Mutating a helical minibinder against a dioxygenase ferredoxin

The target is the ferredoxin subunit of the bifunctional 3-phenylpropionate/cinnamic acid dioxygenase from Actinomycetes.

Target sequence: MHWIRACSVDELDDGDALQLSTVPPVAVFKVDGEYYALDDTCTHGQSSLADGYVDGDQVECAWHFAKFDIKSGAVLTPPASIPLCTHKVRIDGEDVMVAIRDRAQSAGGAT

The binder is an 81-residue minibinder that faces the target with three helices and an N-terminal loop.

Starting design: SRSPEEKLQSAMARMKALAMSKGFSEGDARRLVDEFFAIMQEIKAQSKERAFNAFLEMEKALNEGATADEAIEILRRYLNQ

In silico complex, binder last:
């Protein structure tokens, strides 16, 4: 696990999202003044959740209308059936920092 | 912050790129994407369940080698039922 800078704290408004160019991509959301990070690729298809429709704590996939809970990554409606992985977020000064999993070993290699 | 229109254009561009990576010409990919977003919005306005079923049938047809025109026609049948 390693931390990357996603954006400044002033960069997102409530209800906004941005995509990080990580592999796999990560979407960062601001909801009620707090930041949340989810895998960006909808688990049903290949759409970007950063392009989705945010309503409160929910994001709706732009292609197929699957809904997920932003805070937990839980599936709320079909056609998705697999929850999104979440990423830890912390504020470091003016920076929104996101924890990214290391790429080389899917089984939790050393960092 | 991006507007809803900017997000929509990004989502459409991403789907167009995916279609081209699967072998559709740029023209067929553009037409499929434009029609997909227009028709699916109308079907969803009638029923989210119908939109889900329309997508499943179109996806199955594309996986079996359907053309852009065949995929669009599947969506149009759902719109007109």
């Amino acid at each position: 696990m390693h931390w990357i800078r996603a954006c400044s704290v002033d960069e997102l408004d409530d209800g906004d999202a941005l995509q990080l160019s990580t592999v796999p991509p990560v979407a960062v959301f601001k909801v009620d003044g707090e930041y949340y990070a989810l895998d960006d690729t909808c688990t049903h298809g290949q759409s970007s959740l950063a392009d989705g429709y945010v309503d409160g704590d929910q994001v709706e996939c732009a292609w197929h209308f699957a809904k997920f809970d932003i805070k937990s990554g839980a599936v709320l409606t079909p056609p998705a059936s697999i929850p999104l992985c979440t990423h830890k977020v912390r504020i470091d000064g003016e920076d929104v920092m996101v924890a990214i999993r290391d790429r080389a070993q899917s089984a939790g290699g050393a960092t | 912050s991006r507007s809803p229109e900017e997000k929509l254009q990004s989502a459409m561009a991403r789907m167009k790129a995916l279609a081209m990576s699967k072998g559709f010409s740029e023209g067929d990919a553009r037409r499929l994407v434009d029609e997909f977003f227009a028709i699916m919005q109308e079907i969803k306005a009638q029923s989210k369940e119908r939109a889900f079923n329309a997508f499943l049938e179109m996806e199955k047809a594309l996986n079996e080698g359907a053309t852009a025109d065949e995929a669009i026609e599947i969506l149009r049948r759902y719109l007109n039922q």

The site on the target is largely made of loops. It includes an aromatic stretch of Trp63, His64 and Phe65, with His44, Gln46 and Pro79 nearby, and several acidic residues: Asp13, Asp16, Asp51 and Glu60. All structures and binding outcomes here are computed, with no experimental measurement behind them. Each trial mutates the current lead, which at first is the starting design, and is compared with it.

The first trial is Asn53Tyr, in the binder's third helix. In this variant, the predicted hold on the target is essentially unchanged. Neither asparagine nor tyrosine makes a lasting contact with the target, so the added ring seems to have nothing to engage. The mutation is not kept.

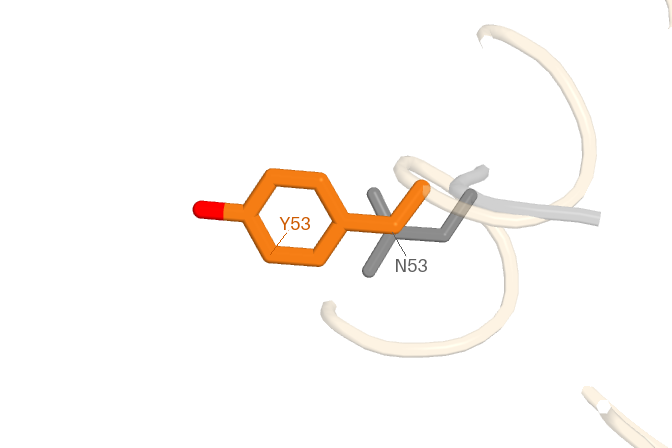
Asn53Tyr, with no target residue near enough to draw; close-ups show the old side chain in gray, the new one in orange and target residues in blue. Only one of the repeated predictions is pictured each time, with dashes for its possible hydrogen bonds; the description keeps to bonds found in a majority of the models.

Once Arg2Met is introduced in the N-terminal loop, the design is predicted to become a weaker binder. Arg2 forms a salt bridge with the target's Asp51 and a hydrogen bond to the backbone of its Ala50. Methionine is long and flexible too, but it has no charge and no side-chain donor. The variant cannot be placed reliably on the target, which suggests that these polar contacts help to anchor the loop. Arg2 stays.

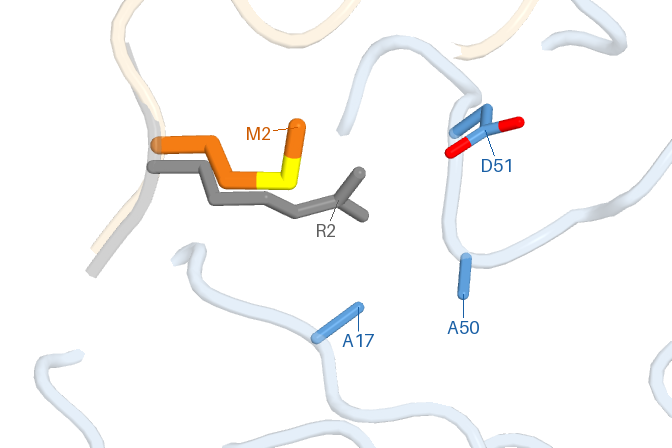
Arg2Met beside the target's Ala17, Ala50 and Asp51.

In this model, Phe37Tyr, in the second helix, appears to leave the binder worse at binding the target. Phe37 only grazes the target's Ala62 and Trp63, yet adding a hydroxyl leaves the binding pose uncertain. So light a contact does not explain the result, although the spot may lack room or a partner for a polar group. Phe37 is retained.

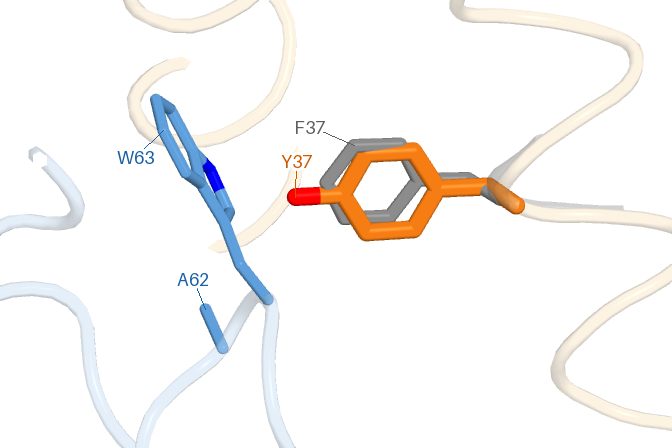
Phe37Tyr beside the target's Ala62 and Trp63.

Next comes Lys48Ser, in the third helix, and this variant is expected to bind about as well as the current lead. Lys48 lies close to the target's Lys67, a pairing of like charges. Serine removes that pairing but forms no persistent contact of its own. Either the repulsion is mild or the lysine offers something that offsets it. The current lead keeps Lys48.

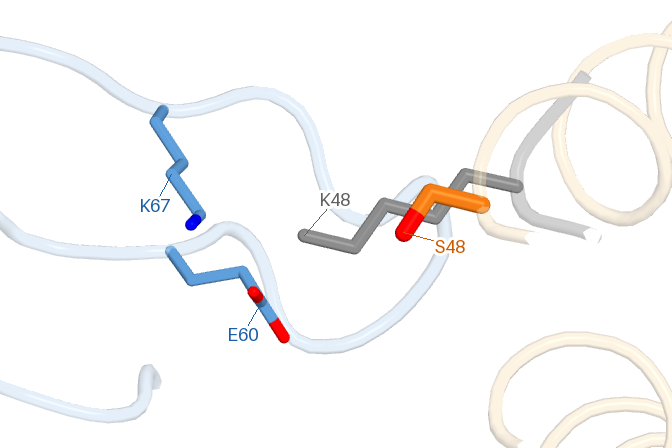
Lys48Ser beside the target's Glu60 and Lys67.

Consider Ala11Leu with Leu18Asp, both in the first helix, which together greatly worsen predicted binding. Ala11 sits close enough to the target for backbone hydrogen bonding with Asp51 and Trp63, and Leu18 rests against the target's Gln46 and Trp63. The double mutant has no dependable pose. Leucine may crowd a close approach, and aspartate puts a charge where a nonpolar side chain covered an aromatic ring. The trial cannot separate these effects, and both mutations are dropped.

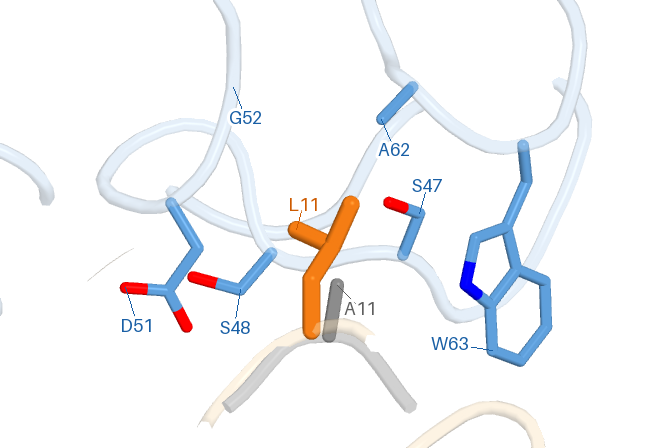
Ala11Leu among the target's Ser47, Ser48, Asp51, Gly52, Ala62 and Trp63.

In the variant combining Ser1Pro with Ala11Leu, the binder's modelled hold on the target is much weaker. Ser1 hydrogen bonds to the target's Asp13 and Asp16, and proline lacks its hydroxyl. Again the model cannot settle on a pose. Ala11Leu is common to this trial and the previous one, which makes crowding at position 11 a reasonable suspicion, but in each case the accompanying mutation could be responsible. Neither change is kept.

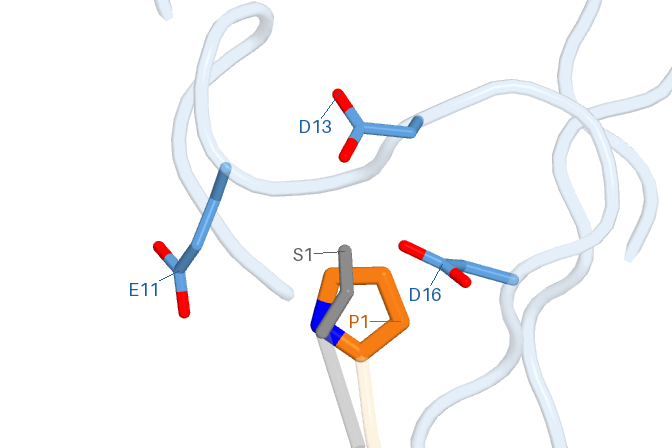
Ser1Pro, with the variant laid onto the earlier design's pose, near the target's Glu11, Asp13 and Asp16.

With Phe36Tyr introduced in the second helix, the design becomes a tighter binder in the prediction. Phe36 leans on the target's Trp63, whereas Tyr36 forms a hydrogen bond to that residue's backbone. Loops often leave backbone groups exposed, and a hydroxyl on a rigid ring seems well placed to reach this one. The same substitution at neighboring position 37 lowers predicted binding, so the value of a hydroxyl evidently depends on where it points. The Tyr36 variant becomes the current lead.

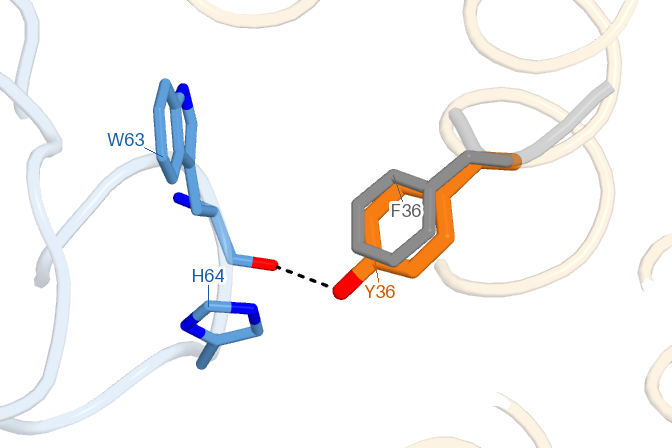
Phe36Tyr beside the target's Trp63 and His64.

Gln41Tyr, further along the same helix, appears in the model to make the binder better at binding the target. Gln41 lies against the target's Phe65. Tyrosine preserves that contact, now with an aromatic ring, and adds a hydrogen bond to the backbone of the target's Ala62. The gain could come from the ring, the hydroxyl or both. Tyr41 joins Tyr36 in the current lead.

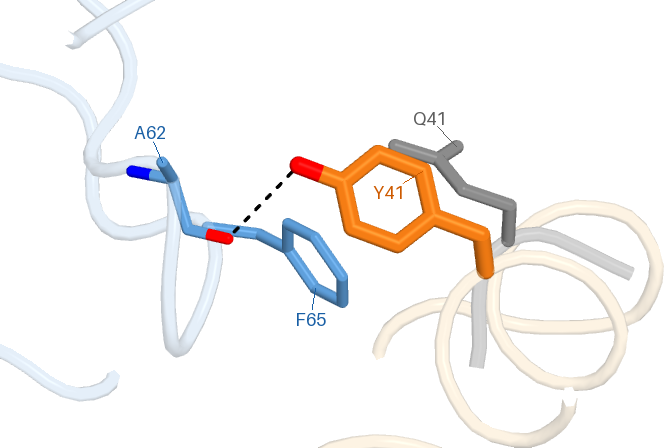
Gln41Tyr beside the target's Ala62 and Phe65.

Asn53Tyr is now tried on this updated design, and the variant is predicted to bind about the same as the current lead. As before, neither side chain stays in touch with the target. The changes in the second helix have apparently not brought this position into play, and Asn53 remains.

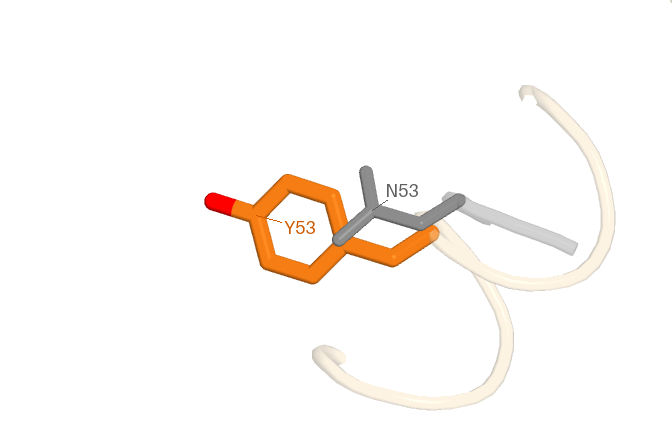
Asn53Tyr, with no target residue within drawing range.

Take Leu18Met together with Tyr36Arg, a pair that tends to worsen computed binding. Met18 touches the target's Gln46 and Trp63 just as leucine does, and Arg36 still hydrogen bonds to the Trp63 backbone. The differences show up elsewhere. The binder's Glu59 gains a hydrogen bond to the target's His64, but Tyr41 loses its bond to the Ala62 backbone and Phe55 no longer rests on the target's His44. A mutation can thus preserve its own contacts while the fit around it shifts. Which of the two causes the shift is unresolved, and both are set aside.

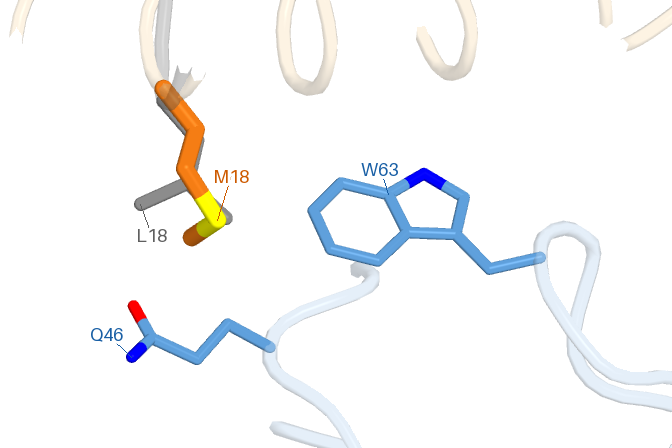
Leu18Met beside the target's Gln46 and Trp63.

In the variant carrying Leu32Phe and Phe55Tyr, the predicted hold on the target is stronger. Position 32, in the second helix, has no stable target contact as either leucine or phenylalanine. Phe55, in the third helix, sits against the target's His44 and His64, and tyrosine keeps this packing while adding a hydrogen bond to His44. Histidine suits such a partner because it offers both a flat ring and polar nitrogens. The new bond is the visible explanation, but Phe32 could help through the binder's internal packing, and neither mutation is tested alone. Both enter the current lead.

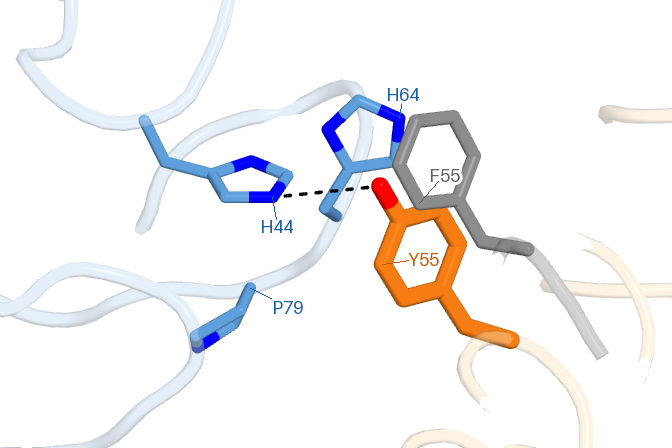
Phe55Tyr beside the target's His44, His64 and Pro79.

Once Tyr41Arg is introduced, the design is expected to be a much weaker binder. Tyr41 both packs against the target's Phe65 and reaches the backbone of Ala62, while arginine holds on to neither. Arginine can donate hydrogen bonds, but its flexible, charged side chain seems a poor substitute for a ring that holds a hydroxyl in position. Tyr41 stays.

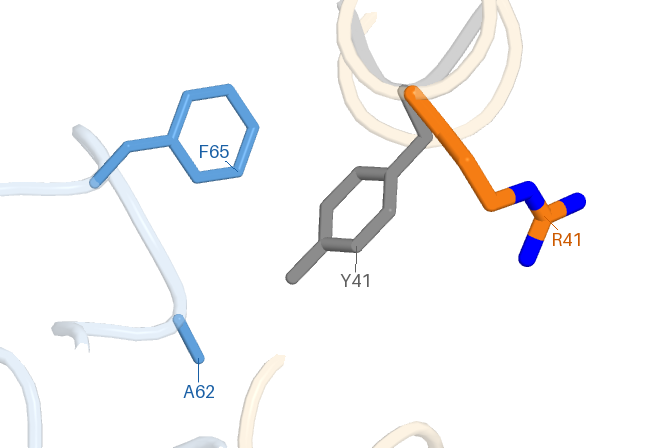
Tyr41Arg beside the target's Ala62 and Phe65.

In this model, Phe37Trp leaves the binder far worse at binding the target. The larger ring presses against the target's Ala62 and Trp63, which phenylalanine merely brushes, and the binder's Tyr55 picks up a hydrogen bond to His64. However, Tyr41 loses its bond to the Ala62 backbone, and Lys48 loses a hydrogen bond that it makes to the target's Thr77 in the current lead. The extra bulk probably nudges the binder out of its preferred fit, despite the added local contact. The mutation is discarded.

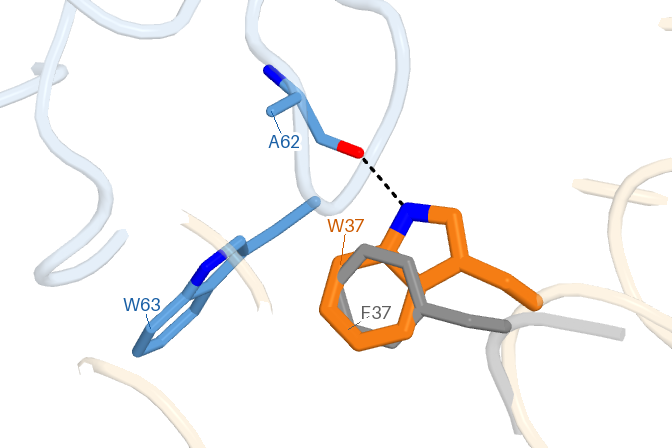
Phe37Trp beside the target's Ala62 and Trp63.

Then there is the Tyr41Phe variant, which is predicted to bind the target far less well. Phenylalanine still lies against the target's Phe65, but it cannot bond to the Ala62 backbone, and the link from the binder's Lys48 to Thr77 disappears as well. Because only the hydroxyl is removed, this is a clean comparison. Together with the glutamine and arginine results, it suggests that packing alone falls short here and that the precisely placed hydrogen bond matters. The current lead keeps Tyr41.

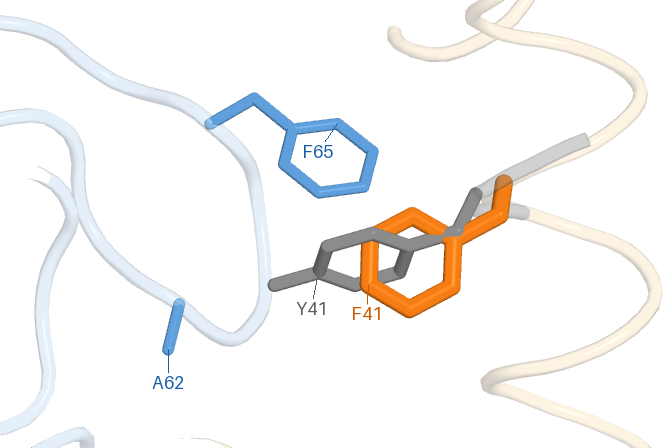
Tyr41Phe beside the target's Ala62 and Phe65.

Consider Phe37Ala, which sharply reduces modelled binding. Alanine gives up the faint contact that Phe37 has with the target's Ala62 and Trp63, a loss that seems too small to account for the outcome. With a smaller, a larger and a more polar side chain all faring worse, phenylalanine may be filling a closely fitted space or supporting the binder's neighboring side chains. Phe37 is kept.

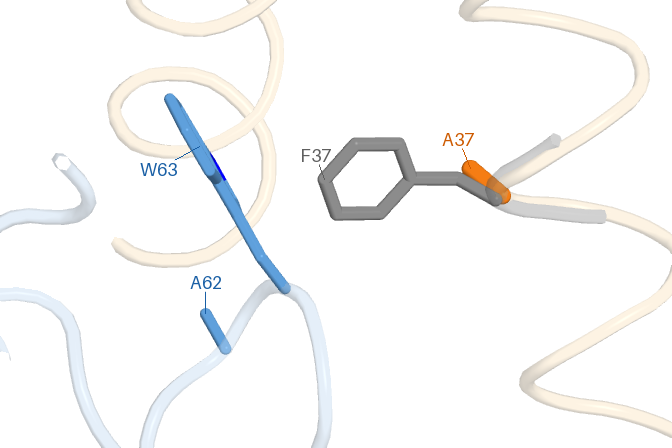
Phe37Ala beside the target's Ala62 and Trp63.

In the Ser10Ala variant, the binder's computed hold on the target is about the same. Ser10, in the first helix, hydrogen bonds to the target's Asp51, while alanine only just reaches it. The backbone hydrogen bond between the binder's Ala11 and Asp51 is also lost. These bonds appear dispensable, perhaps because the binder's Arg2 and Lys7 also engage Asp51, or because water can replace them at little cost. With no clear gain, Ser10 stays.

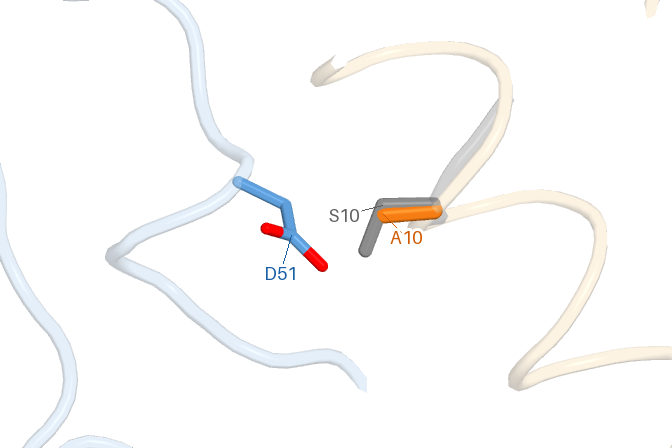
Ser10Ala beside the target's Asp51.

The best design overall carries Leu32Phe, Phe36Tyr, Gln41Tyr and Phe55Tyr. It is predicted to bind far better than the starting design, and its interface is modelled with confidence.

Final design: SRSPEEKLQSAMARMKALAMSKGFSEGDARRFVDEYFAIMYEIKAQSKERAFNAYLEMEKALNEGATADEAIEILRRYLNQ

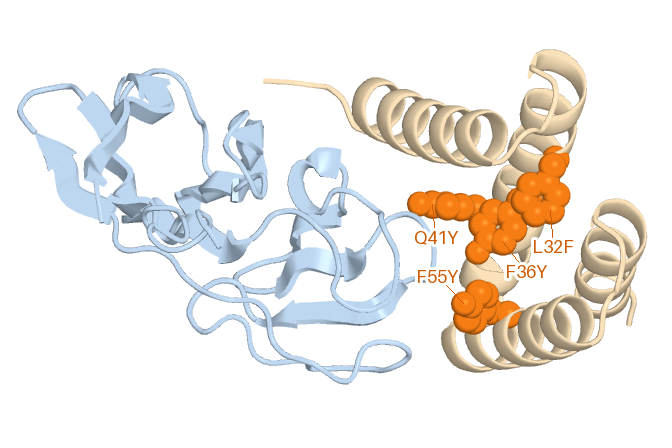
The whole final complex, with the target in pale blue, the binder in pale orange and the side chains that differ from the start as orange spheres.

The predictions favor a binder that covers the target's aromatic stretch and hydrogen bonds to the backbone alongside it. Tyrosine is preferred at binder position 41, where it meets Phe65 and the Ala62 backbone, and at 36, where it reaches the Trp63 backbone. Tyr55 suits the target's His44 and His64, though its benefit is seen only together with Phe32. Position 37 favors phenylalanine over every alternative tried.

Around this core, the binder's Arg14, Met15 and Leu18 cover Trp63, Met40 and Ala51 meet Phe65, and Phe52 rests on the target's Pro78 and Pro79. The binder's Lys44 and Lys48 both pair with Glu60 in the final model, although these individual contributions are untested in that design. At the N-terminus, the predictions favor arginine at position 2, facing the target's Asp51, and more tentatively a small residue at 11 and a nonpolar one at 18. Positions 10 and 53 tolerate the substitutions tried. What the predictions disfavor is removing the charge at 2, changing the size or polarity of the side chain at 37, and any change that costs Tyr41 its bond to the target's backbone.